User: One glutamate on a strand of my target meets the starting nanobody through both its backbone and its side chain. The target is a Desulfocapsaceae [ribosomal protein bS18]-alanine N-acetyltransferase, possibly just one domain.

Target: MFKADVAMVERIEQQTFSPWSQSSLIEELHQDRGVVFVAEEAADLCISGIDRILGWCACRFCVPEAELLKIAVHTRARRQGLAIHLLKHLEQFLVSKGVDTLFLEVRSQNQSALNLYVKSGFLQVGKRSGYYSNPEDNALIYRKKIAGNV

Nanobody: QVQLVESGGGSVQAGGSLRLSCAASGNTSRLNAMGWFRQGPGKEREGVASIRTSDGSTYYTDSVKGRFTISQDNAKNTIYLQMNSLKPEDTAMYFCAGGFIRIRRFNEESSYAYWGRGTQVTVSS

Here is the predicted structure of the unmutated complex.
């Protein structure tokens, strides 16, 4: 386990609605049917800065279905299409594992995430009233069919 | 898929100046950072200067601070290295390098760049 990756992901999480704790992140790394991807700047160019990781996502899968648990992009790297790039990479990985359907839950007040998911081809399939707290919010449930005609 | 082409090398007397250019072509939309490396006779390649293309932040190795300046022209996908007060120890093959944002698994090793063919800089006493 790279402590540097953990610290950089934690700094991204502090900028999100529902930050993951370090212990939750570490627990997810031990999941047999899970995957965590990071988006990172090239390390060998000696670019100084504490945040070479600019985005990340975590997903669990039980074939043929998967659930996107988290996707986040550092504020300085937003509006560069990085979240879409992370999603496409994740979808390619999931398809290679036999997954055909990807689910997620998102705060109804998280407009930027909602826009991302709709743009990426997700459709709303449900709602859980009052699911989130601090502040209270509904969870919207989205689904995307990801198995292409491979 | 990215090509990097250096130019501007040559011979100069100590105390002189040179300006190197590195033009990037091909699929450059992913390039996030570019920089200069050098390799002197019998030495390992070392980093000289780099720039993050998105926000212009720079880094310099200590031996060139105050003498060298890295800059960029994003419209031309080009970086420059202005080298002033040149010393014989600056004699080296200078390489342009470029990197991109890549997606990897958490805790995978990271090391990844595109390289130019290099341009020779020779500083005589």
């Amino acid at each position: 386990m790279f402590k540097a990756d953990v610290a950089m992901v934690e700094r991204i999480e502090q900028q999100t609605f529902s930050p993951w704790s370090q212990s939750s992140l570490i627990e997810e790394l031990h999941q047999d049917r899970g995957v965590v991807f990071v988006a990172e700047e090239a390390a060998d160019l000696c670019i100084s800065g504490i945040d070479r990781i600019l985005g990340w996502c975590a997903c669990r899968f039980c074939v043929p279905e998967a659930e996107l648990l988290k996707i986040a992009v550092h504020t300085r790297a937003r509006r560069q299409g990085l979240a879409i790039h992370l999603l496409k990479h994740l979808e390619q990985f999931l398809v290679s594992k036999g997954v055909d359907t990807l689910f997620l839950e998102v705060r109804s007040q998280n407009q930027s995430a909602l826009n991302l998911y709709v743009k990426s081809g997700f459709l709303q399939v449900g709602k859980r009233s009052g699911y989130y707290s601090n502040p209270e919010d509904n969870a919207l449930i989205y689904r995307k069919k990801i198995a292409g005609n491979v | 898929q990215v090509q990097l082409v250096e130019s501007g090398g040559g011979s100069v007397q100590a105390g002189g100046s040179l300006r190197l250019s590195c033009a990037a072509s091909g699929n450059t939309s992913r390039l996030n950072a570019m920089g200069w490396f050098r390799q002197g006779p019998g030495k390992e390649r070392e980093g000289v200067a780099s720039i993050r293309t998105s926000d212009g932040s720079t880094y310099y190795t200590d031996s060139v601070k105050g003498r060298f300046t890295i800059s960029q022209d994003n419209a031309k996908n080009t970086i420059y290295l202005q080298m002033n007060s040149l010393k014989p120890e600056d004699t080296a093959m200078y390489f342009c390098a470029g990197g991109f944002i890549r997606i990897r698994r958490f805790n995978e090793e990271s090391s990844y760049a595109y390289w130019g063919r290099g341009t020779q800089v020779t500083v005589s006493s």

How do they fit together?

Advisor: The complexes are models, and every binding outcome is a prediction drawn from them. Numbering runs sequentially along each chain, without an antibody scheme.

That glutamate is target E40. The binder's CDR3 runs alongside it, with R102, R104 and F106 pairing backbones with target E40, V38 and V36. Binder I101, I103 and F106 cover largely hydrophobic patches, while CDR1 and CDR2 reach target E41.

User: What does R105D+S110P+Y112V do in CDR3?

Advisor: This mutant ranks far higher and becomes the current lead. Position 105 keeps target F37 but releases V35 and F93. Proline trades serine's hydrogen bonds to target E40 and R52 for packing on M1 and R52, and valine settles against target D44, which tyrosine only grazed. Binder S111 gains hydrogen bonds to target E40 and A43, though binder R30 and N107 lose contacts. Proline may stiffen the loop usefully, but no mutation can be credited alone.

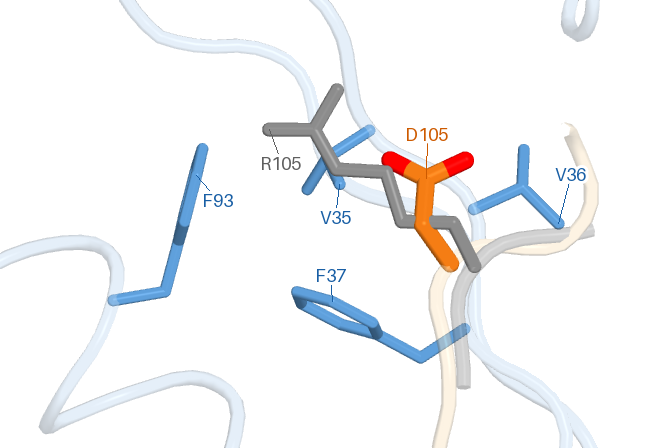
R105D near target V35, F37 and F93, with the old side chain gray, the new one orange and target residues blue. Only one of the repeated predictions is pictured each time, with dashes for its possible hydrogen bonds; the description keeps to bonds found in a majority of the models.

User: What about P110Y+S111N+A113W on that lead?

Advisor: The predicted effect is negative. Tryptophan packs on target A42, A43 and L45, but the backbone hydrogen bond from 113 to target D44 disappears. So do proline's packing and S111's bonds to target E40 and A43. The larger side chains may keep this stretch from lying close.

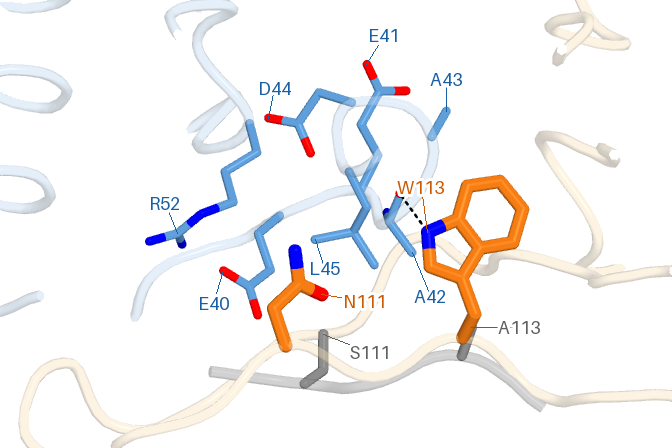
S111N and A113W beside target E40 through L45 and R52.

User: And R102G+D105E+A113D?

Advisor: It ranks far lower. The mutant has no reliably modeled position, so its contacts are unknown. In the lead, R102 and A113 use their backbones to bond to target E40 and D44, and D105 rests on target F37. Glycine could loosen the loop, and aspartate could repel D44, but both ideas are conjecture.

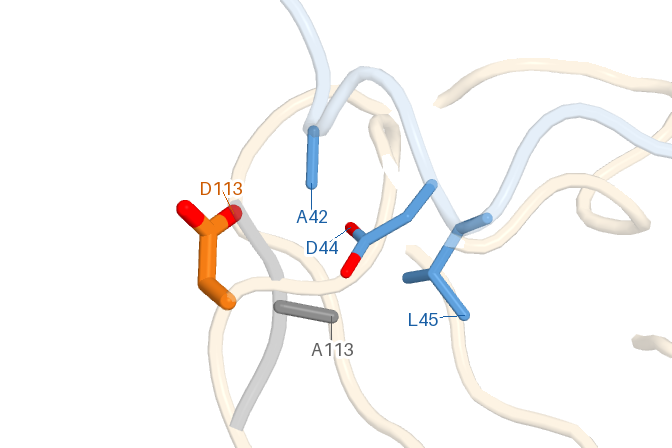
A113D laid onto the earlier design's pose, near target A42, D44 and L45.

User: How does N32Y fare in CDR1?

Advisor: The ranking hardly moves, so N32 stays. A hydrogen bond to target E41 gives way to ring packing on E41 and L54, apparently an even trade.

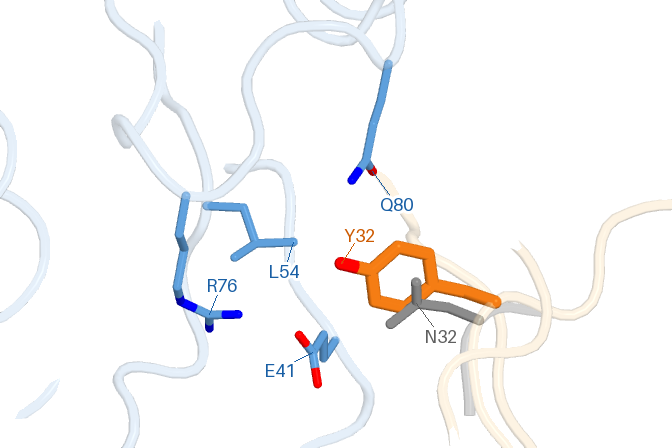
N32Y among target E41, L54, R76 and Q80.

User: What comes of R104H+D105I+P110W?

Advisor: The combination is computed to be strongly unfavorable. Histidine keeps the backbone pairing with target V38 and hydrogen-bonds to E40, but lacks arginine's salt bridges to D5 and E40. Isoleucine adds packing on target V35. Tryptophan lies on target E40 instead of M1 and R52, and binder S111 loses its hydrogen bonds. The damage can't be assigned to one mutation.

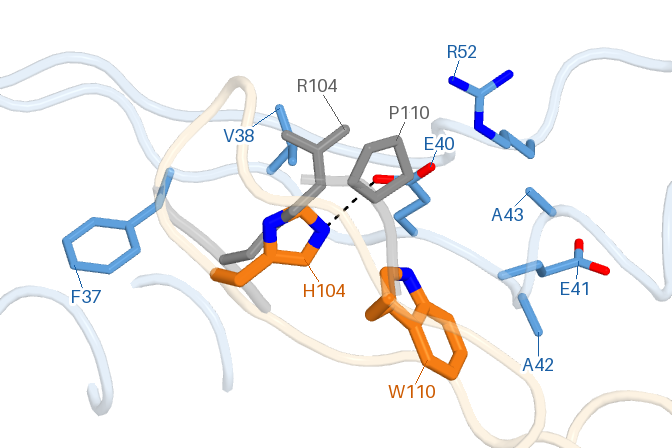
R104H and P110W near target V38, E40 and R52.

User: And D105E+P110S+A113D?

Advisor: This one ranks lower. Glutamate reaches target V35, and serine swaps proline's packing for a hydrogen bond to target E40. Aspartate 113 lacks the backbone bond to target D44, and binder S111 again lets go of target E40 and A43. Adding negative charge beside this acidic loop plausibly contributes.

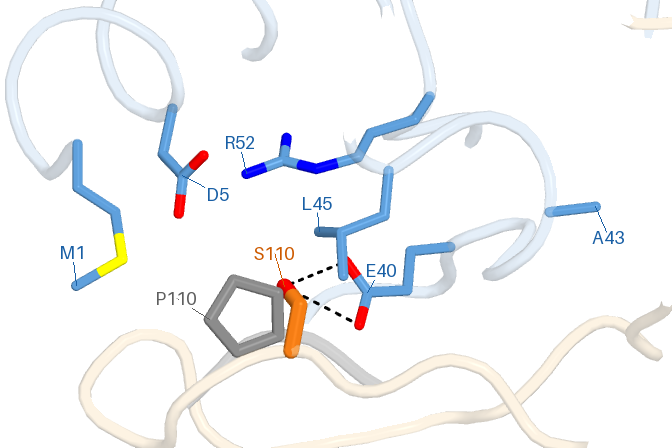
P110S near target M1, E40 and R52.

User: What does F100E do in CDR3?

Advisor: It ranks higher, making this mutant the current lead. Both side chains only skim target E40, E41 and A42, so the contacts don't explain the gain.

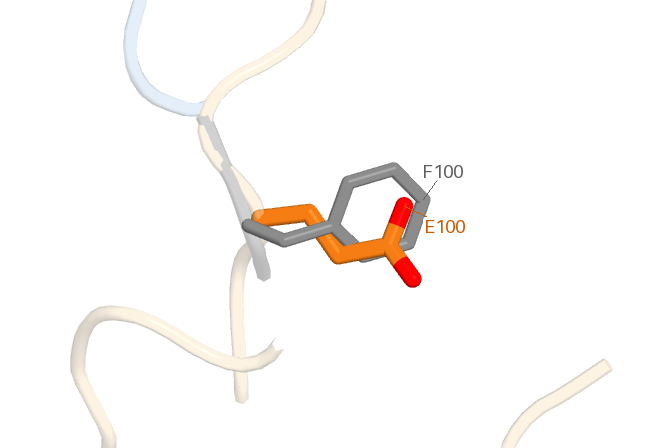
F100E, with no target residue near enough to be drawn.

User: How about I101V+D105Y+V112E?

Advisor: The predicted effect is negative. The shorter valine keeps target L54 but loses A39, while tyrosine extends from target F37 to V35 and F93. Glutamate gives up packing on target D44, perhaps through charge repulsion. Binder N107 and A113 also lose hydrogen bonds to target L29 and D44. Wider coverage at 105 is not enough to carry this combination.

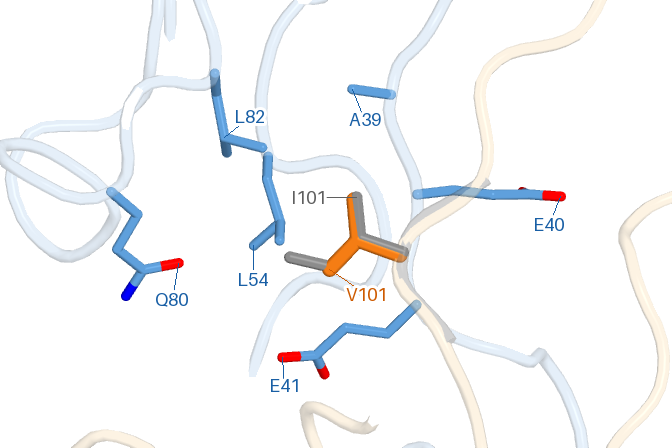
I101V near target A39, L54 and L82.

User: What happens with A33R in CDR1?

Advisor: It is computed to be favorable and joins the current lead. Alanine barely reached target L45, whereas arginine packs on it and forms a salt bridge with target E41, which binder R52 relinquishes. A long side chain with a charged tip can serve both a greasy and an acidic neighbor, which probably outweighs having target R76, also positive, nearby.

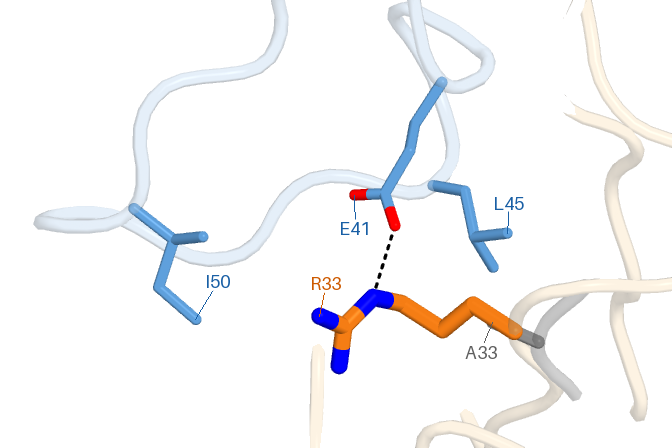
A33R with target E41, L45 and I50.

User: And I103Y in CDR3?

Advisor: The predicted effect is neutral, and I103 stays. Tyrosine keeps the packing on target A39, H85, L86 and H89, dropping F37 while adding a hydrogen bond to H85. This patch between strand and helix seems to accept either bulky side chain.

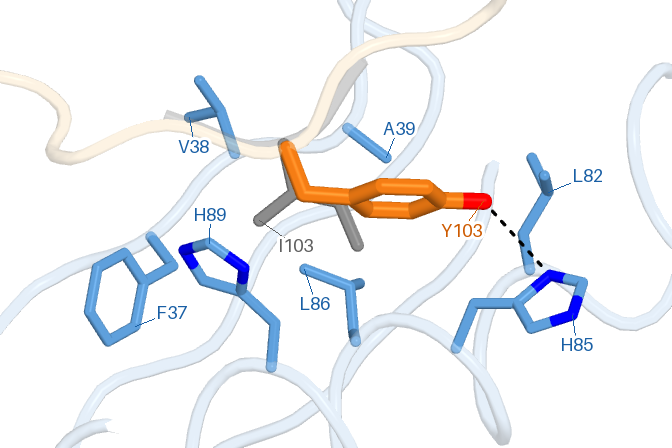
I103Y near target F37, A39, H85, L86 and H89.

User: What does R104N do?

Advisor: It ranks about level with the lead, which keeps arginine. The salt bridges to target D5 and E40 vanish, along with binder S111's bonds to E40. Asparagine retains the backbone pairing with target V38, hydrogen-bonds to E40 and removes a positive charge near target R52. The salt bridges therefore look dispensable, and their loss alone is unlikely to explain the mutant containing R104H.

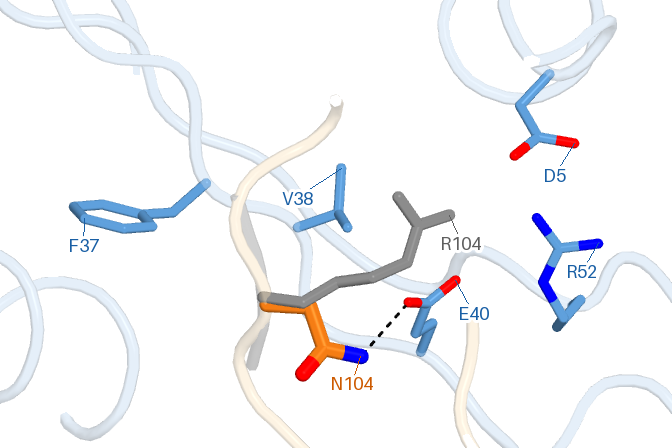
R104N beside target D5, V38, E40 and R52.

User: And R102S?

Advisor: No real change is predicted, so it isn't carried forward. Serine makes the same backbone hydrogen bond with target E40, suggesting that arginine's side chain adds little.

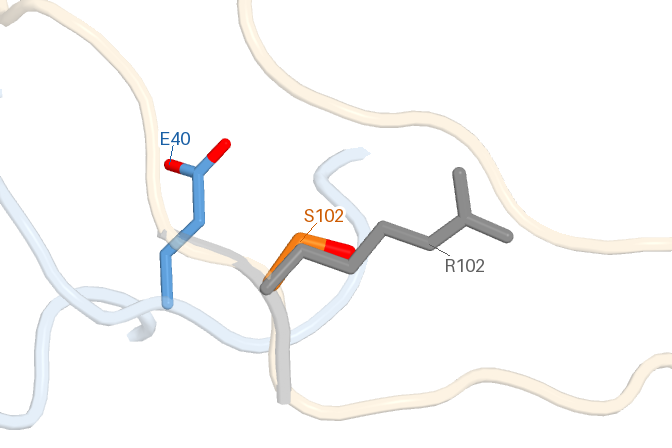
R102S beside target E40.

User: How does F106I fare in CDR3?

Advisor: The ranking is much the same, and F106 stays. Phenylalanine sits in a pocket formed by target F2, D5, V6, V9, L29, V36 and V38. Isoleucine loses F2, V6 and V9 but keeps the rest, including the backbone bond to V36. Partial hydrophobic filling appears sufficient.

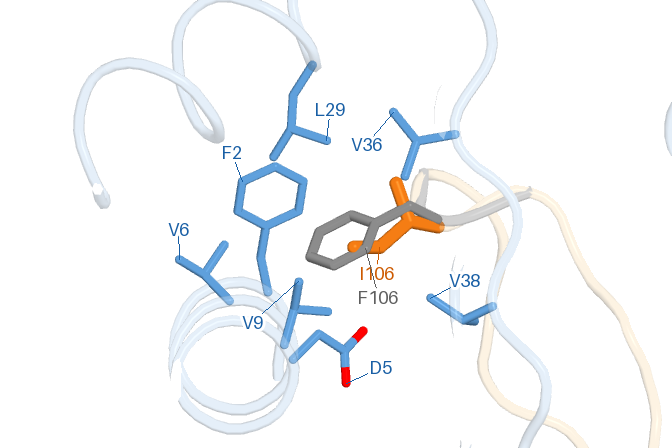
F106I among target F2, V6, V9, L29, V36 and V38.

User: What about F106M?

Advisor: It is computed to be about neutral, leaving the lead unchanged. Flexible methionine loses target F2, reaches L25 and keeps the other pocket contacts, while binder Y59 leaves target I50. An aromatic ring seems optional here.

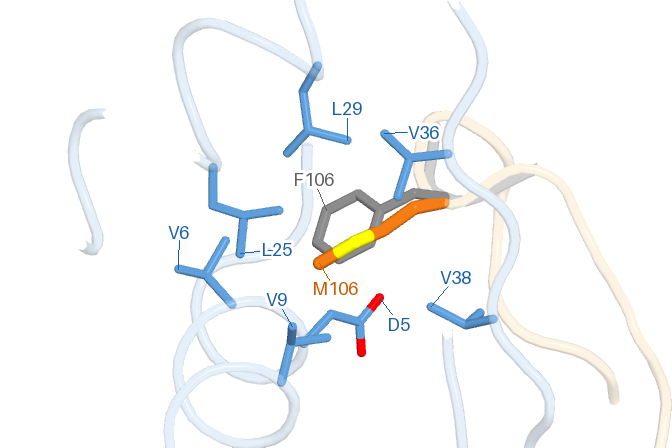
F106M among target V6, V9, L25, L29, V36 and V38.

User: And F106N?

Advisor: That mutant ranks lower. Asparagine packs only on target F2 and loses the backbone bond to V36. Binder N107 and V112 release target L29 and D44, and new packing nearby on target F2 and E40 doesn't compensate. A short polar amide is probably a poor match for a pocket that accepts phenylalanine, isoleucine and methionine.

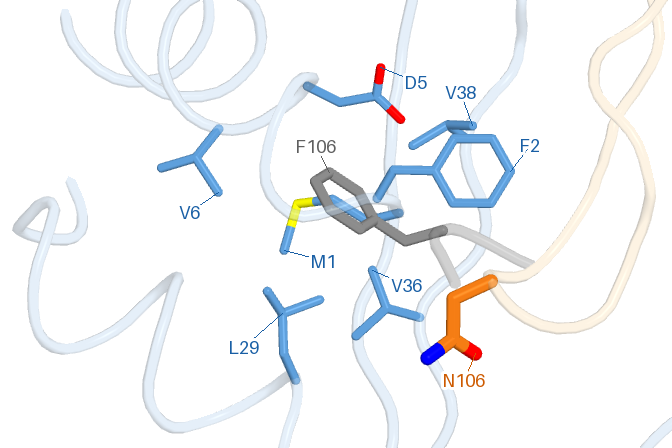
F106N near target F2, L29, V36 and V38.

User: Which design is best overall?

Advisor: The one carrying A33R+F100E+R105D+S110P+Y112V. It ranks far higher than the start, and its interface is confidently predicted.

Final design: QVQLVESGGGSVQAGGSLRLSCAASGNTSRLNRMGWFRQGPGKEREGVASIRTSDGSTYYTDSVKGRFTISQDNAKNTIYLQMNSLKPEDTAMYFCAGGEIRIRDFNEEPSVAYWGRGTQVTVSS

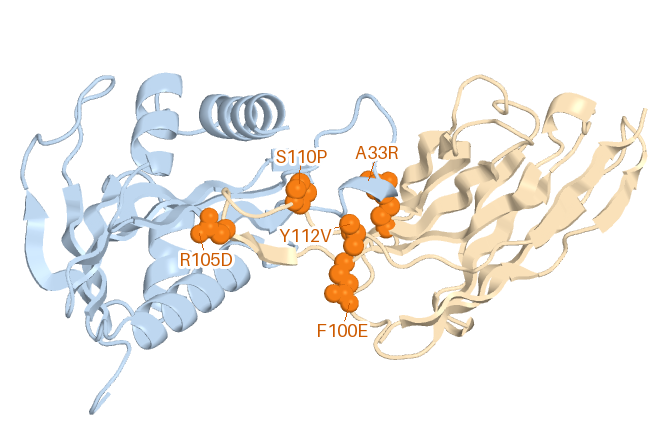
The final complex, with the target pale blue, the binder pale orange and side chains that differ from the start as orange spheres.

User: What does this target want from a binder?

Advisor: The predictions favor a CDR3 whose backbone at 102, 104 and 106 pairs with the target's V36 to E40 strand. Side chains have some latitude, with serine tolerated at 102 and asparagine at 104. Position 106 needs a sizable hydrophobic residue, 103 takes isoleucine or tyrosine against the target's H85 to H89 helix, and I101 covers target A39, L54 and L82.

They also favor arginine at 33, spanning target E41 and L45, and glutamate over phenylalanine at 100, for unclear reasons. D105, P110 and V112 are supported as a group, with S111 and A113 holding the target's E40 to D44 stretch.

The models disfavor a small polar residue at 106. Bulky replacements at 110 or 113 and acidic ones at 112 or 113 also look best avoided, though that evidence comes only from combined mutations.